Client: The target is a DUF6306 domain-containing protein from Hyphomicrobiales.

Target sequence: MTEPDEPIEVSSPVCYAQEFEDYNRPAPLPAAELAGFLNVLLESERAGARVLARWCHEAGPDAGVGADTLAAVRDDEARYCAGLTEHLTRLGAEPSHVTGRFYDKAMTIAAWPDRLRFLDKGQSWVAREIRDKLPRIEDTALKAFLQEMLERHEHNLKLCAV

Starting minibinder: SEEERAAAEEVKEKLGRAFDIALFQGKLELALKLEKVVVNSENAEELKAGAAALRDEFYAAGTVSEEQLDQVFTIVFGKPYRQ

Structure prediction before any mutation:
């Protein structure tokens, strides 16, 4: 549902636009919802880091994407695990120890083109989740971290495009 | 067997927790080598042996403090390295 459309009598576009943006800004995520969101991301990134550590070990010339590219994505995913853990701890939440379901599913995939498509799906999902929640995050440090995480996922999606 | 599979899963769970601690410490190489132990091991005995060898390697290398290594490996072995 969009914000109520009370006609705002506007004679100053700048003031109106600013006030209208504030009025229509989504409510901040409640603390429990924010912690849940960050933990879902953490579990997903942990799964990705572990999957890519294994796939990098297996990667040869037939992987379809260079081993250095897979390693760069792996390193990003591991770095996000550390960052998410730090922000959860700073915000007084308990970081999850769970490895997301992406791991179990990924480990059943043998063919490299299928692995890369599954990785693309997982990274796309993370990017969409961050993009959707970002307007509801007020903590400046966390918002900056998630913005960088989003940009890196978008970058990595381009690198792994097939 | 079910008993062998359960034992291996318990050690894998501990190695996963060790992985998380190593990542939190900023020790990316250690974390990724912990996962490599999981990849290279087929049972609980091999998992523990690989973890012990990795622990020995990092203690000898001196690139990670003994306090940080104990935080990582006590999860797996139940006690500090020098005990």
């Amino acid at each position: 549902m969009t914000e109520p459309d009370e006609p705002i009598e506007v004679s100053s576009p700048v003031c109106y636009a600013q006030e209208f943006e504030d009025y229509n800004r989504p409510a901040p995520l409640p603390a429990a919802e924010l912690a849940g969101f960050l933990n879902v991301l953490l579990e997903s990134e942990r799964a990705g880091a572990r999957v890519l550590a294994r796939w990098c070990h297996e990667a040869g010339p037939d992987a379809g994407v260079g081993a250095d590219t897979l390693a760069a994505v792996r390193d990003d995913e591991a770095r996000y695990c550390a960052g998410l853990t730090e922000h959860l701890t700073r915000l007084g939440a308990e970081p999850s120890h769970v490895t997301g379901r992406f791991y179990d599913k990924a480990m059943t995939i043998a063919a490299w083109p299928d692995r890369l498509r599954f990785l693309d799906k997982g990274q796309s999902w993370v990017a969409r989740e961050i993009r959707d929640k970002l307007p509801r995050i007020e903590d400046t440090a966390l918002k900056a971290f998630l913005q960088e995480m989003l940009e890196r996922h978008e970058h990595n999606l381009k690198l792994c495009a097939v | 067997s079910e008993e062998e599979r359960a034992a291996a899963e318990e050690v894998k769970e501990k190695l996963g927790r060790a992985f998380d601690i190593a990542l939190f410490q900023g020790k990316l190489e250690l974390a990724l080598k912990l996962e490599k132990v999981v990849v290279n091991s087929e049972n609980a005995e091999e998992l523990k042996a690989g973890a012990a060898a990795l622990r020995d390697e990092f203690y000898a290398a001196g690139t990670v403090s003994e306090e940080q290594l104990d935080q990582v490996f006590t999860i797996v072995f139940g006690k500090p390295y020098r005990q």

Consultant: All structures and binding effects discussed here come from a model's predictions, and none is measured.

Client: What do the binder swaps L23A, F24W and L32S do together?

Consultant: Their predicted effect is negative. They shrink one leucine and enlarge an aromatic ring in helix 1, and make a helix 2 leucine polar. Neither the start nor this mutant docks convincingly, so contacts offer no explanation. The starting design remains the template.

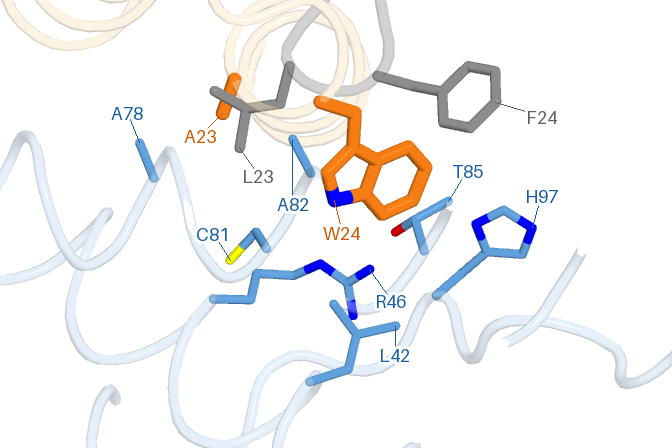
F24W and L23A near target R46, A78, C81 and T85, with old side chains gray, new ones orange and target residues blue. The close-ups each come from a single predicted structure, whose polar contacts are dashed; the text follows the consensus of the predictions, so the two can differ.

Client: What about F24L alone?

Consultant: It is inferior by the score and is dropped. Leucine keeps the position hydrophobic without the ring, but the binder still has no reliable placement to interpret.

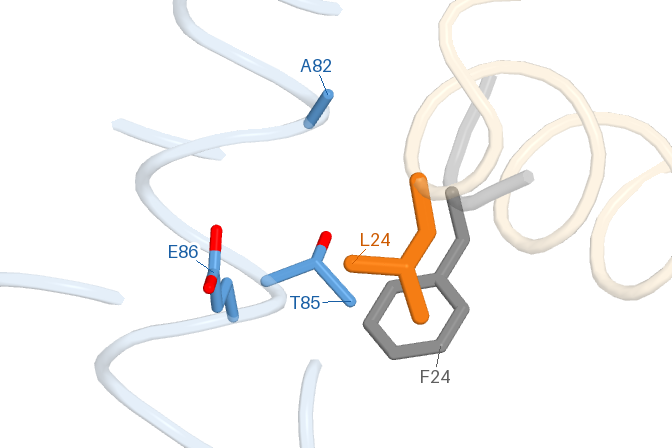
F24L with target A82, T85 and E86.

Client: And F19M, also in helix 1?

Consultant: Predicted affinity decreases. A flexible chain replaces the rigid ring, but with the docking still uncertain, no particular contact can be blamed. The template is unchanged.

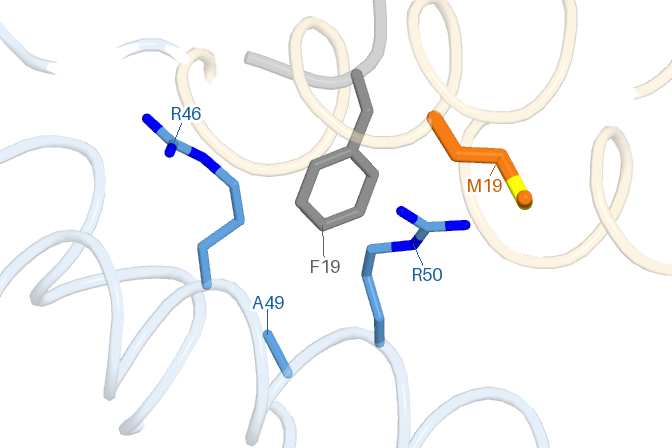
F19M with target R46, A49 and R50.

Client: How does the combination D20N, F24D and E35D fare?

Consultant: Predicted affinity increases greatly, and this mutant becomes the template. A well-defined complex appears where there was none. In binder helix 1, N20 rests against target R46 and hydrogen-bonds to target T99, while D24 forms a salt bridge with R46 and touches target T85. In helix 2, D35 packs against target R54 and pairs with its charge.

Acids suit this arginine-rich surface, though removing the acid at 20 suggests that placement matters too. Because the swaps arrive together, none can take the credit alone.

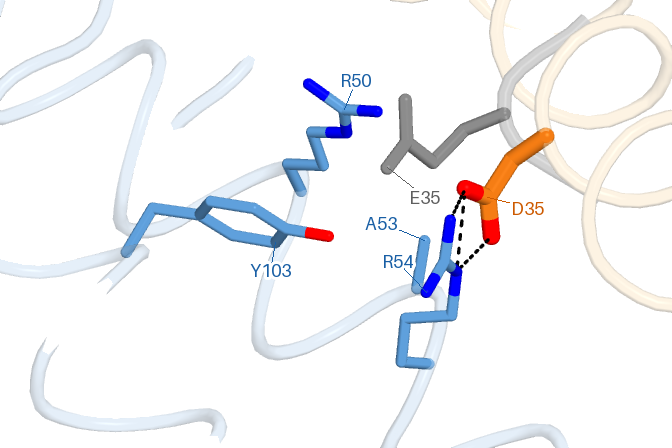
E35D with target R50, A53, R54 and Y103.

Client: What happens with D24E?

Consultant: It is predicted to destabilize the complex, so D24 stays. Glutamate keeps the salt bridge to target R46 and adds a hydrogen bond to target H97, but gives up the packing on T85. Binder L23 also loses target A49. The charge is the same, so the extra methylene probably spoils a close fit.

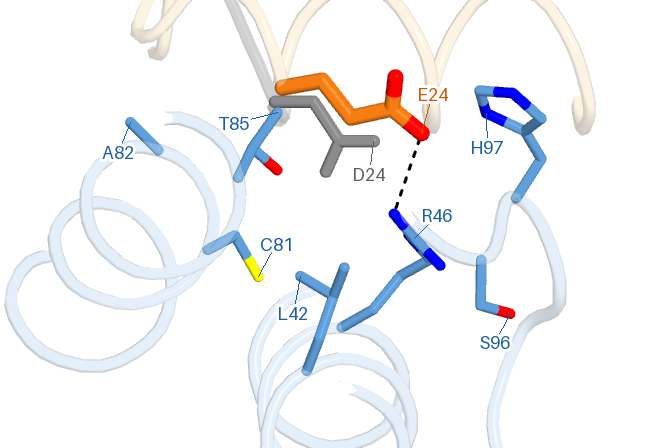
D24E with target R46, T85 and H97.

Client: And G26Q, in the loop after binder helix 1?

Consultant: That is predicted to be very damaging and is discarded. G26 only grazes target A82, yet with glutamine the binder has no dependable docking. Glycine may allow a backbone turn or a close approach that a larger residue cannot, although the contacts do not settle this.

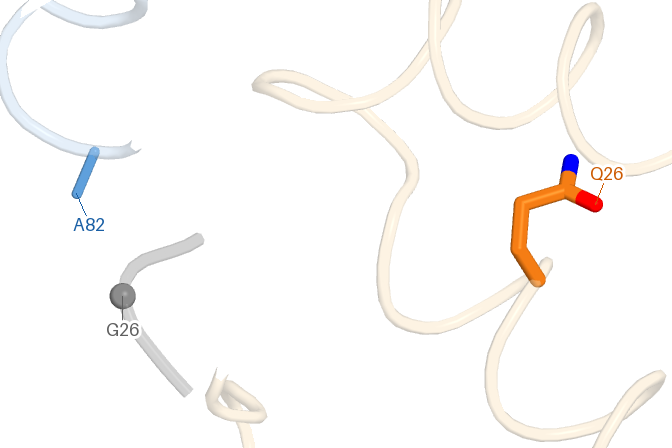
G26Q laid onto the template's pose, with target A82.

Client: What does L23Y do?

Consultant: Predicted affinity falls sharply, and the template keeps its leucine. Binder L23 nestles against target R46, A49, A78 and C81, whereas the tyrosine mutant has no settled position. A large ring with a polar tip is probably too much for this mostly nonpolar patch.

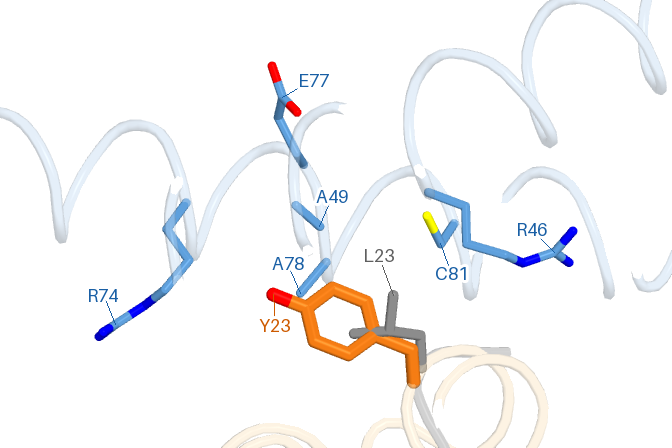
L23Y with target R46, A49, A78 and C81.

Client: How about G16T, L23I and V39Y together?

Consultant: The predicted effect is strongly negative, so none is kept. Binder G16 merely brushes target R50, while threonine packs and hydrogen-bonds there. I23 retains target A78 and C81 but loses R46 and A49. In helix 2, Y39 keeps valine's contacts with target R54 and H57 and adds E58. Binder L28 comes away from target A78.

New contacts evidently need not mean a better fit, but the responsible swap cannot be singled out.

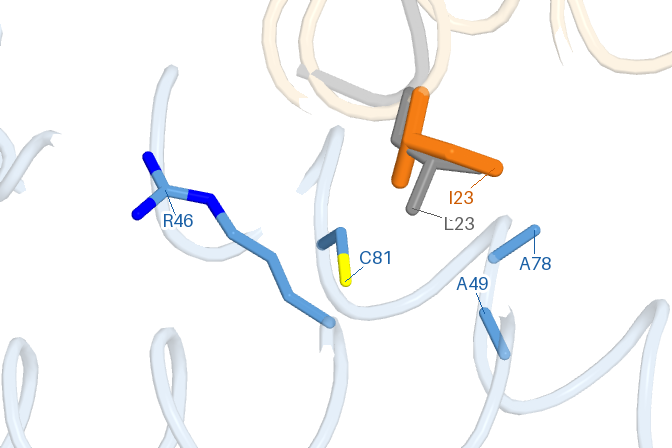
L23I with target R46, A49, A78 and C81.

Client: What is the result for F19L?

Consultant: It is predicted to be tolerated, with essentially no change. Leucine lies against target R50 as phenylalanine does, suggesting that an aromatic ring is not essential. Binder N20 gains a hydrogen bond to R50 and L23 gains packing there, while V39 loses target H57. With no net benefit, the template retains F19.

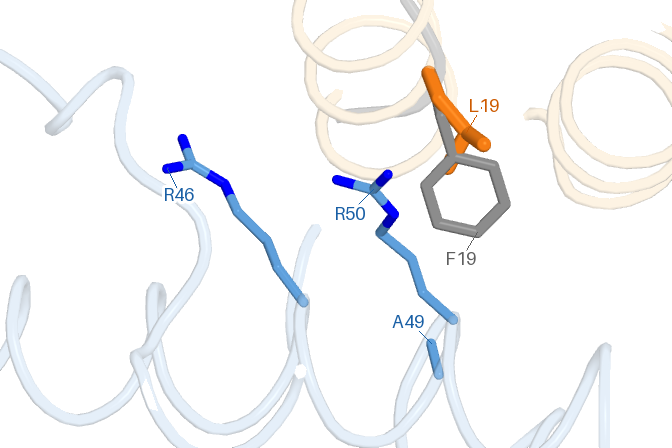
F19L with target R46, A49 and R50.

Client: And G16Y with N20L and D35E?

Consultant: This mutant is far inferior by the score and is set aside. Its docking is uncertain. Tyrosine adds bulk where glycine skims target R50, leucine cannot make asparagine's side-chain hydrogen bond to target T99, and glutamate lengthens the acid paired with target R54. Any of these could contribute.

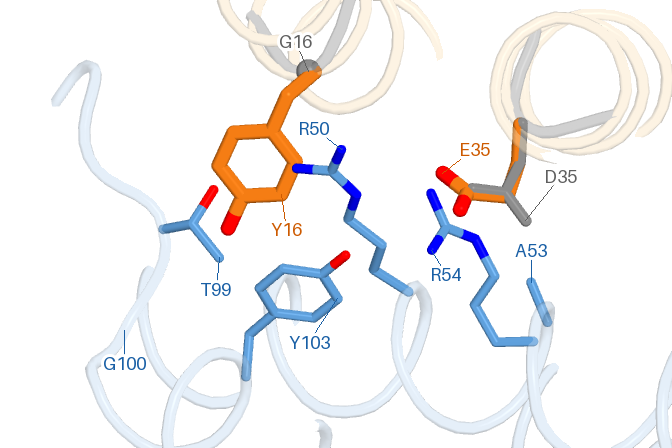
D35E and G16Y laid onto the template's pose, with target R50, R54, T99 and Y103.

Client: What about N20E by itself?

Consultant: It is predicted to destabilize the complex severely, so N20 stays. Asparagine contacts target R46 and T99, but glutamate leaves no trustworthy binding arrangement. An acid might look attractive beside an arginine, yet this spot seems to prefer a compact, neutral amide. That would also fit the undefined docking of the designs carrying D20.

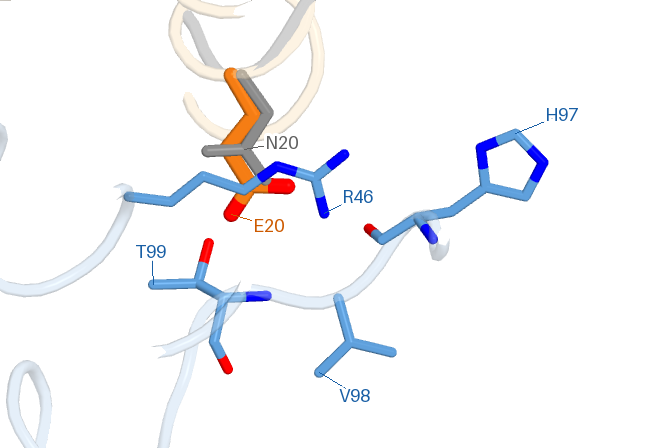
N20E laid onto the template's pose, with target R46, H97, V98 and T99.

Client: How do G16S, L32V and D35G do as a set?

Consultant: Predicted affinity decreases steeply, and they are not carried forward. S16, like glycine, hardly meets target R50. Binder L32 spans target A53 and R74, but the shorter valine reaches only R74. G35 gives up the R54 salt bridge and has no stable partner. The binder shifts, and N20 loses its hydrogen bond to target T99. Thinning the contacts of helix 2 is a plausible cause, though no swap is isolated.

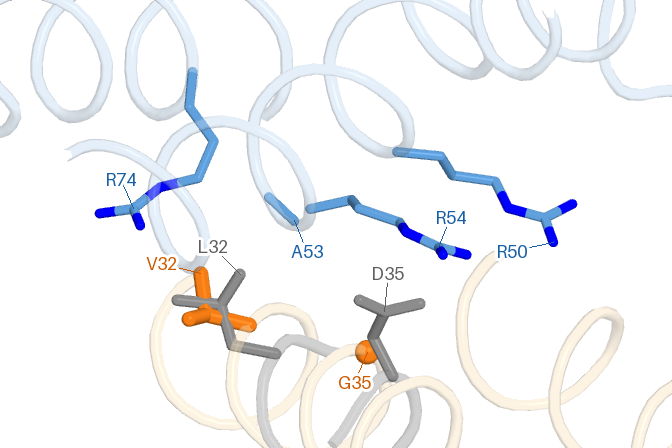
L32V and D35G with target R50, A53, R54 and R74.

Client: What does L23V do?

Consultant: It is predicted to be advantageous and joins the template. Valine keeps target A78 and C81 while releasing R46 and A49. Binder D35 moves its packing from target R54 to A53 but keeps the salt bridge. N20 loses its hydrogen bond to target T99, and L28 loses target A78.

These losses do not readily explain a gain; perhaps the smaller side chain lets the helices seat better. Isoleucine touches the same two residues in a much poorer triple mutant, so the contacts at 23 cannot be the whole story.

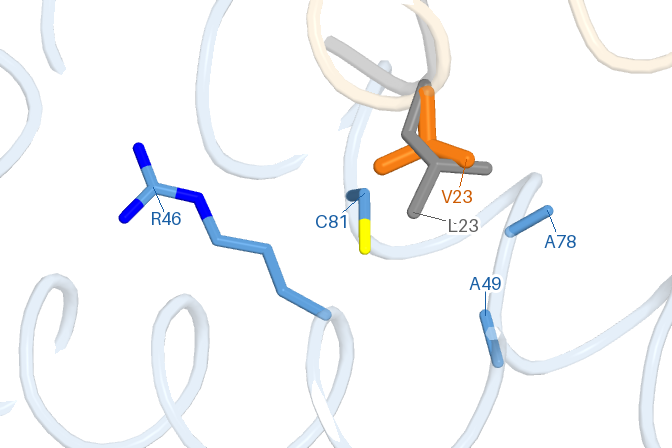
L23V with target R46, A49, A78 and C81.

Client: And V38E, in binder helix 2?

Consultant: The predicted effect is strongly negative, and valine stays. V38 only lightly touches target R54, and glutamate finds no lasting partner despite that nearby positive charge. Binder F19 and D35 lose target A53, and V39 loses R54. D35 gains a salt bridge to target R50 and packing on R54, and L28 regains target A78, apparently without compensating. Valine may help by holding its neighbors in place.

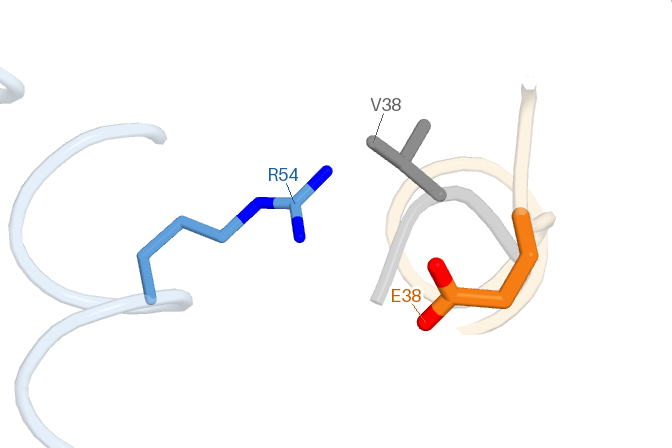
V38E with target R54.

Client: What comes of L32E?

Consultant: Predicted affinity decreases, so leucine is retained. Glutamate still packs on target R74 and adds a salt bridge there, but loses target A53, as does binder F19. Binder D35 gains a salt bridge to target R50, and L28 touches target A78. Nonpolar coverage of A53 seems worth more than the added charge pairs, consistent with the V32 mutant also losing that contact.

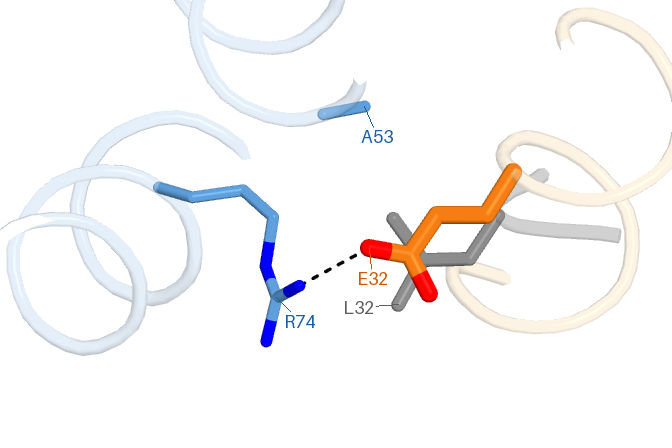
L32E with target A53 and R74.

Client: How about G16D, D24M and D35S?

Consultant: Together they are predicted to be highly damaging, and the template stands. No clear docking remains. Methionine and serine cannot form the salt bridges that binder D24 and D35 make with target R46 and R54, and aspartate adds charge where G16 skims target R50. Losing both bridges is a likely cause, but the three effects cannot be separated.

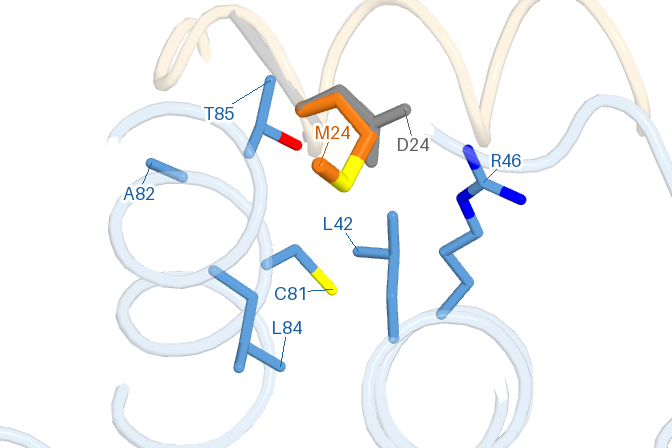
D24M laid onto the template's pose, with target R46, C81, A82 and T85.

Client: Which design is best overall?

Consultant: The one carrying D20N, L23V, F24D and E35D. It is far superior to the start by the score, and its interface is predicted with confidence.

Final minibinder: SEEERAAAEEVKEKLGRAFNIAVDQGKLELALKLDKVVVNSENAEELKAGAAALRDEFYAAGTVSEEQLDQVFTIVFGKPYRQ

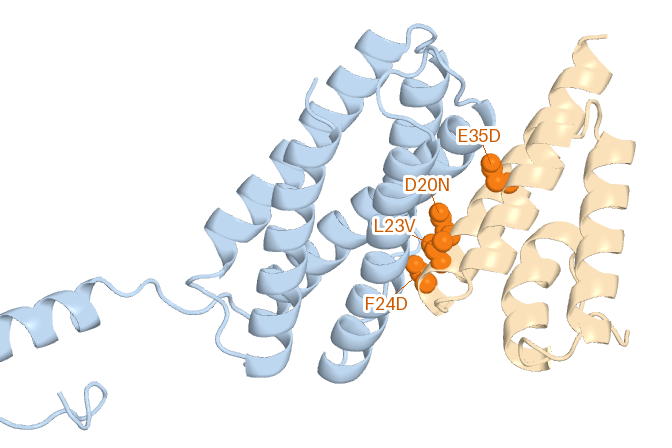
The final complex, with the target pale blue, the binder pale orange and side chains that differ from the start as orange spheres.

Client: What does this target want from a binder?

Consultant: The predictions favor two helices that pair short acids with the target's arginines and cover the small nonpolar residues between them. Binder D24 pairs with target R46 and touches T85, while D35 pairs with R54 and touches A53. Aspartate beats glutamate at 24 directly; the evidence at 35 comes only from combined swaps. Binder position 20 favors neutral asparagine against R46.

For packing, the predictions favor compact V23 on target A78 and C81, and L32 across A53 and R74. Binder F19 covers A49, R50 and A53, with leucine tolerated in the one template where it appears. Binder L28 meets target D75, and V39 meets R54 and H57.

The predictions also favor keeping the binder's G26 and V38, and more tentatively G16. They argue against a bulky ring at 23, against removing the acids at 24 and 35, and against glutamate at 20, 32 or 38, even with a target arginine close by.